# Fitting a nanobody to an RTX toxin-activating acyltransferase

How does a binder cover greasy side chains without stranding the polar groups beside them? Burying a hydrocarbon surface pays, but taking water from a charge or an amide costs energy unless a new partner replaces it. Our site, on an RTX toxin-activating lysine-acyltransferase from an unclassified Roseateles, mixes both kinds of surface.

The target sequence: MKGEADVNHRRANEDIGAMVRFAGARPSHGGTSLARFSHALSFAHGLGQTKVFYNGFGQCTGFVVWALLVPDVERRVIRTKRLELHDFEWNEGDSLWIIDFLTRPGSLRPALEYMRDELFKDYRTVSYGRNRNGELVFKRAGRDSKSAFWSSAGDPSREGT

The starting nanobody: QVQLVESGGGLVQAGGSLRLSCAASGSDFSISVMGWYRQAPGKQRELVAAITSTGITYYADSVKGRFTISRDNAKNTVYLQMNSLKPGDTAVYYCNLREMRGARVVRYWGQGTQVTVSS

Here is the predicted structure of the unmutated complex.
């Protein structure tokens, strides 16, 4: 990135299109409503709560979408096991939640390093859902945990013991 | 430094209309959310309406169909058109700006403007 004040902007359609095409090619998103998914992506993008990763050739290698929730919304999400937000809920609070995060093989570590060290550097915890045998299971990981989300690359003591 | 200047409040008869304005200064609004909250005596502040820099809107259920939020990005100004006003809309209305700094949200508030709806 140049230090010039006139910064090249990625158009919203390019980013949203990249995310939709990337997710649509994945089995994990095969049953996702196009209308609901594209609305959520467009809304989060308009808030500045998406990051699309591009390689040096301009190809999408992944993306992350996040929200900042208040405790009441967190409790509802956990109780219902549905990570579905009304439009105004996306940044009401301060609790970091990963709404969606996908990478191509080989791009996971660089994306996690960027998220840990730059994008979310001011957060001590992150919450996210994982699909486990058809059920959504939520996890909250602190920086002191052995969670893969926060662990440093190349730490030999980070075996799953 | 972000500052928010509100105007347009006042006293109005039930069924009447008011238009609130809030001019924002001192921020790059390319990723901001602006909106209106209200607080009636003895109640907690509640979201009324919000609008993104790209024009995506949302409304509280209690005001849908009666209130319209709009934004003029060239003037960094948000408006709330309030029609079919009811006594229950009586409150202090606060302009709000939320902006993302990286992955953190920073929030700014106006001084508030009183809206009073008489029956």
């Amino acid at each position: 990135m140049k230090g010039e004040a006139d910064v090249n902007h990625r158009r919203a359609n390019e980013d949203i299109g990249a995310m939709v095409r990337f997710a649509g090619a994945r089995p994990s998103h095969g049953g996702t409503s196009l209308a609901r998914f594209s609305h959520a992506l467009s809304f989060a993008h308009g808030l500045g709560q998406t990051k699309v990763f591009y390689n040096g050739f301009g190809q999408c290698t992944g993306f992350v979408v996040w929200a900042l929730l208040v405790p009441d919304v967190e409790r509802r999400v956990i109780r219902t096991k549905r990570l579905e937000l009304h439009d105004f809920e996306w940044n009401e609070g301060d609790s970091l939640w990963i709404i969606d995060f996908l990478t191509r093989p080989g791009s996971l570590r660089p994306a996690l390093e960027y998220m840990r060290d730059e994008l979310f550097k001011d957060y001590r915890t992150v919450s996210y859902g994982r699909n486990r045998n058809g059920e959504l299971v939520f996890k909250r990981a602190g920086r002191d945990s052995k969670s893969a989300f926060w662990s440093s690359a190349g730490d030999p003591s980070r075996e799953g013991t | 430094q972000v500052q928010l200047v509100e105007s347009g409040g006042g006293l109005v008869q039930a069924g009447g209309s008011l238009r609130l304005s809030c001019a924002a200064s001192g921020s790059d609004f390319s990723i901001s959310v602006m909106g209106w909250y209200r607080q009636a005596p003895g109640k907690q502040r509640e979201l009324v309406a919000a609008i993104t820099s790209t024009g995506i809107t949302y409304y509280a259920d209690s005001v849908k169909g009666r209130f319209t939020i709009s934004r003029d990005n060239a003037k960094n100004t948000v408006y709330l058109q309030m029609n079919s006003l009811k006594p229950g809309d009586t409150a202090v209305y606060y302009c709000n700006l939320r902006e993302m700094r990286g992955a953190r949200v920073v929030r700014y508030w106006g001084q508030g403007t009183q809206v009073t709806v008489s029956s």

Every structure and binding outcome here is a computational prediction, not a measurement. Numbering is sequential along each chain rather than by an antibody scheme. Each mutant edits the template, the best nanobody so far, and is compared with it.

## 1. Val33Ile + Arg98Gly + Arg107Phe

In a word or two, what is the predicted effect on binding? Steep decline.

In the template, Val33 of CDR1 rests against the target's Leu47. In CDR3, Arg98 hydrogen-bonds to the target's Asn91, while Arg107 bonds to the backbone of Asn91 and Gly93 and pairs with Asp94. Neither glycine nor phenylalanine offers such side-chain donors, which may explain why the mutant has no reliable placement.

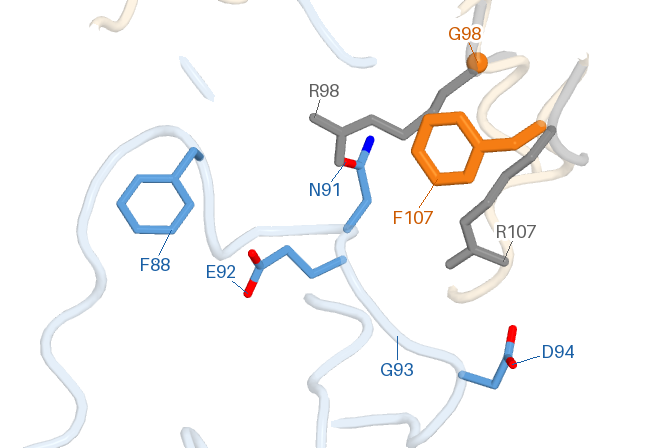
Arg98Gly and Arg107Phe overlaid on the template's pose near the target's Asn91 and Asp94, with old side chains gray, new ones orange and target residues blue. In every panel, a dashed line is a polar contact in that particular model; only those that persist from model to model count as bonds in the text.

## 2. Tyr58Trp + Ala103Trp

Does this pair raise predicted binding? It doesn't; it lowers it sharply.

Tyr58 of CDR2 lies against the target's Phe43, Asp87 and Phe88. Ala103 of CDR3 nestles among the target's Trp66, Leu119 and Phe120, its backbone bonding to Tyr123. The mutant's pose is uncertain. An indole may overfill the space a methyl occupied, but we cannot separate the two edits.

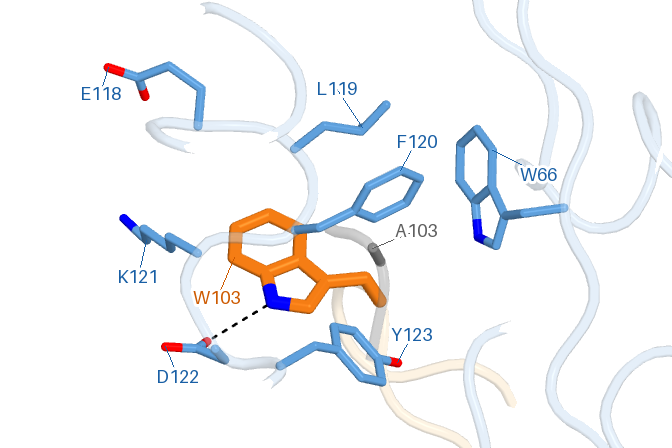
Ala103Trp beside the target's Trp66, Leu119, Phe120 and Tyr123.

## 3. Ser53Asn + Tyr58Asp + Arg107Leu

What do these edits do to modelled affinity? They lower it.

Ser53 of CDR2 has no steady contact to lose. However, Asp58 would bring negative charge toward the target's Asp87, and Leu107 cannot form a salt bridge with the target's Asp94. Either could contribute to the poorly defined complex.

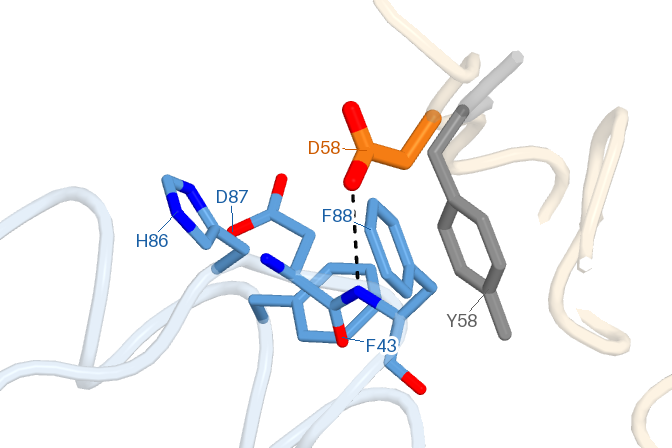
Tyr58Asp near the target's Phe43, Asp87 and Phe88.

## 4. Arg98Tyr

Is this mutant a predicted improvement over the template? No, it's a step backward.

Arg98 hydrogen-bonds to both the side chain and the backbone of the target's Asn91. With tyrosine, no dependable pose emerges. In this template, a rigid phenol apparently cannot stand in for the flexible arginine.

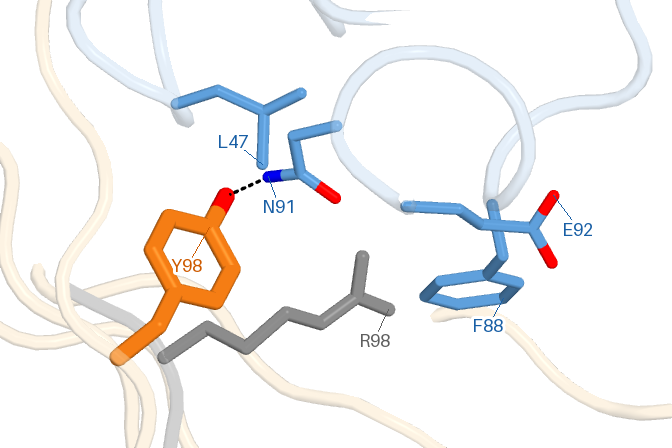
Arg98Tyr with the target's Leu47, Phe88, Asn91 and Glu92.

## 5. Met100Trp

How does predicted affinity change? It falls a long way.

Met100 of CDR3 lies along the target's Gln49 and Leu68. Methionine bends to fit its surroundings, whereas tryptophan is broad and stiff. The mutant finds no clear seat, suggesting that shape matters here more than hydrophobic area.

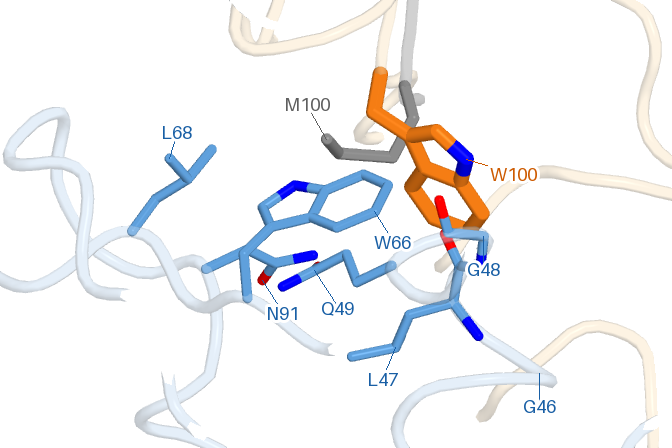
Met100Trp superposed on the template's pose, near the target's Gln49, Trp66 and Leu68.

## 6. Tyr58Glu + Arg98Tyr

Is predicted binding better, worse or the same? Worse.

Glu58 removes the ring that meets the target's Phe43 and Phe88, and adds an acid near its Asp87. The docking is again unresolved. Since Arg98Tyr alone already sets this template back, we learn little about glutamate itself.

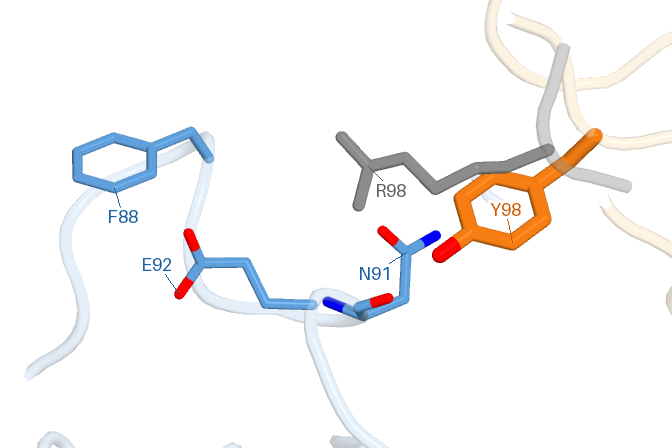
Arg98Tyr overlaid on the template's pose beside the target's Phe88, Asn91 and Glu92.

## 7. Ala103Tyr + Arg107His

Which verdict describes the predicted effect on binding? Decline.

Tyrosine needs far more room than Ala103 beside the target's Trp66. Histidine is shorter than Arg107 and mostly uncharged, a poor substitute opposite the target's Asp94. With no trustworthy pose, both explanations remain open.

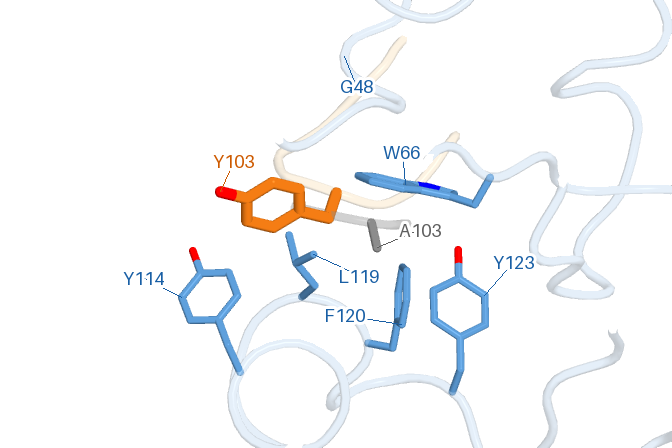
Ala103Tyr among the target's Trp66, Leu119, Phe120 and Tyr123.

## 8. Ile31Val + Ile56Arg + Ala103Tyr

Do these edits raise computed binding? They don't; they lower it greatly.

Ile31 of CDR1 only grazes the target's Gly46 and Leu47, and Ile56 of CDR2 just brushes its Ser42. The mutant does not settle into place. Bulk at 103 is again a suspect, though the new charge at 56 could also matter.

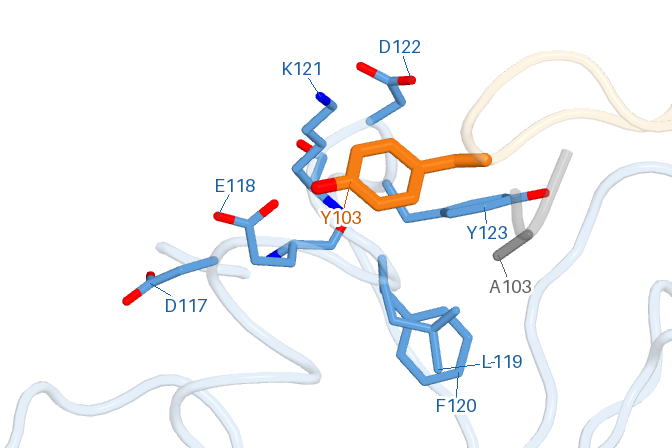
Ala103Tyr superposed on the template's pose, near the target's Leu119, Phe120 and Tyr123.

## 9. Thr54Tyr + Tyr58Pro + Ala103Val

What happens to expected affinity? It drops steeply.

Thr54 of CDR2 has no lasting target contact. Proline at 58 removes an aromatic ring and a backbone NH, while valine adds branching beside the target's Leu119 and Phe120. The placement becomes doubtful, and no edit can be singled out.

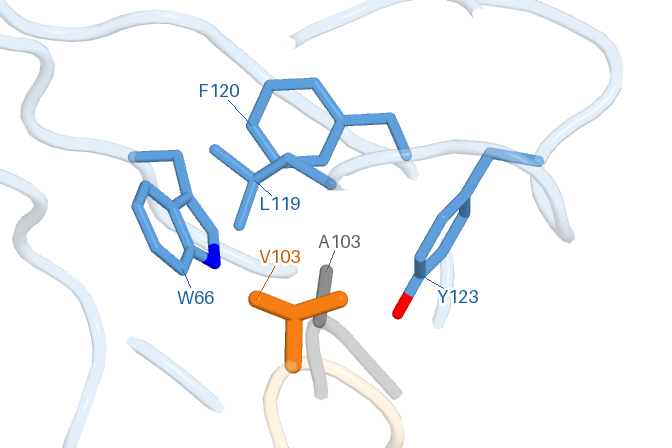
Ala103Val beside the target's Trp66, Leu119, Phe120 and Tyr123.

## 10. Ile56Tyr + Val105Tyr

Do these tyrosines improve on the template in the prediction? No, they are a step backward.

Val105 of CDR3 sits against the target's Leu68, and Ile56 skims its Ser42. The mutant lacks a well-defined pose, so perhaps one or both rings are too large.

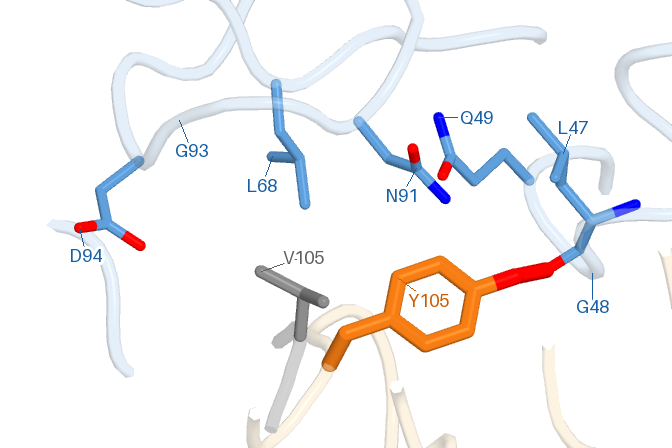
Val105Tyr near the target's Gln49, Leu68 and Asn91.

## 11. Val33Ala + Gly55Asp + Ala103Gly

How does predicted affinity respond? It rises substantially, and this mutant becomes the template.

Ala33 keeps only a light touch on the target's Leu47. Asp55 of CDR2 hydrogen-bonds to the target's His9, where glycine had no steady contact. Gly103 gives up alanine's packing, but its backbone now bonds to the target's Trp66 and Leu119 as well as Tyr123.

Elsewhere, the binder's Ser30 gains a backbone hydrogen bond to the target's Asn8, and Ser53 bonds to the backbone of the target's Gly46. Smaller side chains may let the loops approach more closely, although the three edits share the credit.

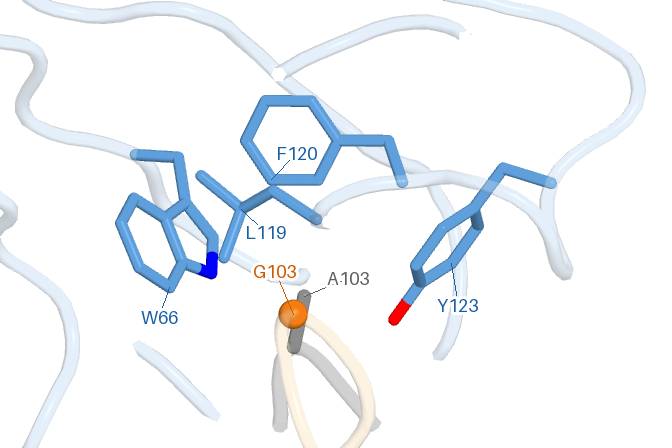
Ala103Gly with the target's Trp66, Leu119, Phe120 and Tyr123.

## 12. Ser53His

Is modelled binding better, worse or the same? Much worse.

Ser53 now uses both its hydroxyl and its backbone to hold the backbone of the target's Gly46. An imidazole probably cannot fit so close, and the mutant has no convincing pose.

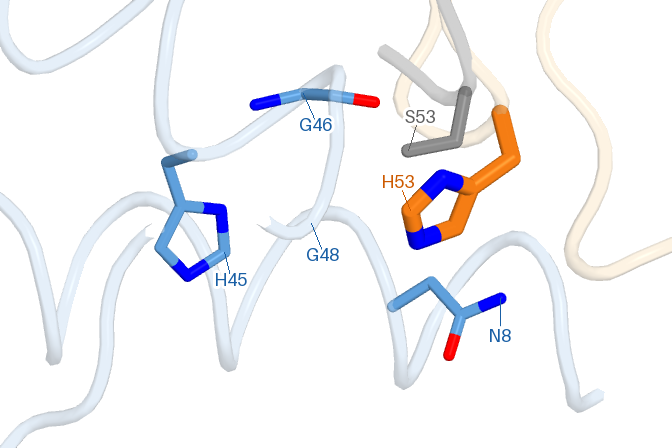
Ser53His near the target's Asn8, His45 and Gly46.

## 13. Ser53Glu + Arg98Lys

Briefly, what is the predicted consequence for binding? A large decline.

Glutamate cannot donate serine's side-chain hydrogen bond to the target's Gly46. In this template, Arg98 touches the target's Phe88, bonds to Asn91 and pairs with Glu92; lysine keeps the charge but changes the geometry. The complex is uncertain, and the histidine result makes position 53 a plausible cause.

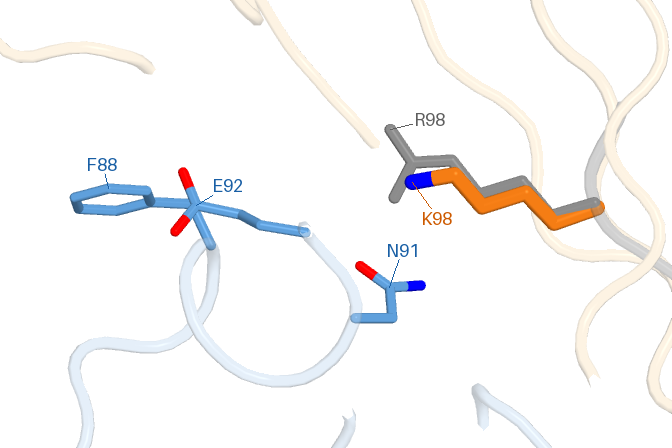
Arg98Lys beside the target's Phe88, Asn91 and Glu92.

## 14. Arg98Tyr

Does this edit raise predicted binding in the current template? It does, and we carry it forward.

Tyr98 forgoes arginine's bonds to the target's Asn91 and Glu92. Its ring instead lies against the target's Leu47 and Asn91, and it hydrogen-bonds to Gln49. The binder's Gly103 loses its bond to the target's Trp66.

Why does this differ from mutant 4? The backgrounds differ only at 33, 55 and 103. Perhaps Ala33 leaves room beside the target's Leu47 that valine occupied, though no mutant tests this directly.

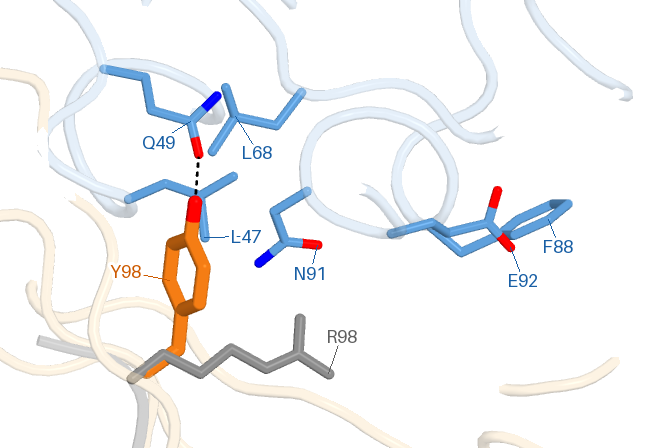
Arg98Tyr among the target's Leu47, Gln49, Asn91 and Glu92.

## 15. Ile56Val + Tyr58Trp

What does this pair do to computed affinity? It raises it, and both edits are kept.

Like their predecessors, Val56 meets the target's Ser42 and Phe43, and Trp58 its Asp87 and Phe88. The partners are unchanged, so the contacts do not explain the gain. Still, tryptophan fits at 58 here, which points toward Ala103Trp or the earlier background as the trouble in mutant 2.

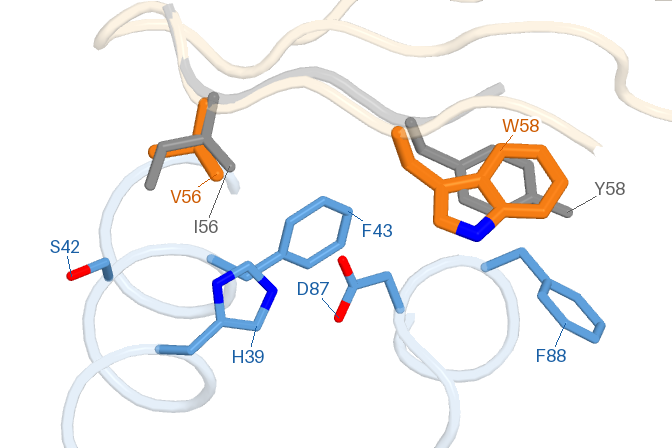
Ile56Val and Tyr58Trp against the target's Ser42, Phe43, Asp87 and Phe88.

## The resulting nanobody

The best design carries Val33Ala + Gly55Asp + Ile56Val + Tyr58Trp + Arg98Tyr + Ala103Gly. It is predicted to bind far better than the start, with a confidently modelled interface.

Its sequence: QVQLVESGGGLVQAGGSLRLSCAASGSDFSISAMGWYRQAPGKQRELVAAITSTDVTWYADSVKGRFTISRDNAKNTVYLQMNSLKPGDTAVYYCNLYEMRGGRVVRYWGQGTQVTVSS

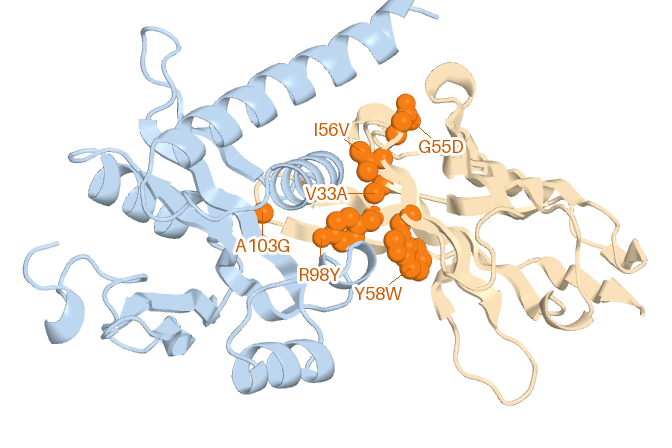
The whole final complex, with the target pale blue, the binder pale orange and side chains that differ from the start as orange spheres.

## What does this target want?

The predictions favor an interface carried by CDR2 and CDR3. In CDR2, they favor a small hydrogen-bond donor, Ser53, against the target's Gly46, with Thr52 and Thr54 making contacts on either side. Compact Val56 and aromatic Trp58 cover the target's Phe43 and Phe88, respectively. Asp55's bond to the target's His9 is not among the final contacts, so its role is uncertain.

In CDR3, they favor flexible Met100 by the target's Gln49 and Trp66, Gly103 bonding through its backbone to Tyr123, small Val105 on Leu68, and positive Arg107 opposite Asp94. Tyr98 suits the target's Leu47 and Gln49, but helps only in the background containing Ala33, Asp55 and Gly103.

The predictions argue against larger side chains at binder positions 53, 100 and 103, acids or proline at 58, and loss of Arg107. Of these, only Ser53His and Met100Trp are tested alone, so the other warnings are less certain.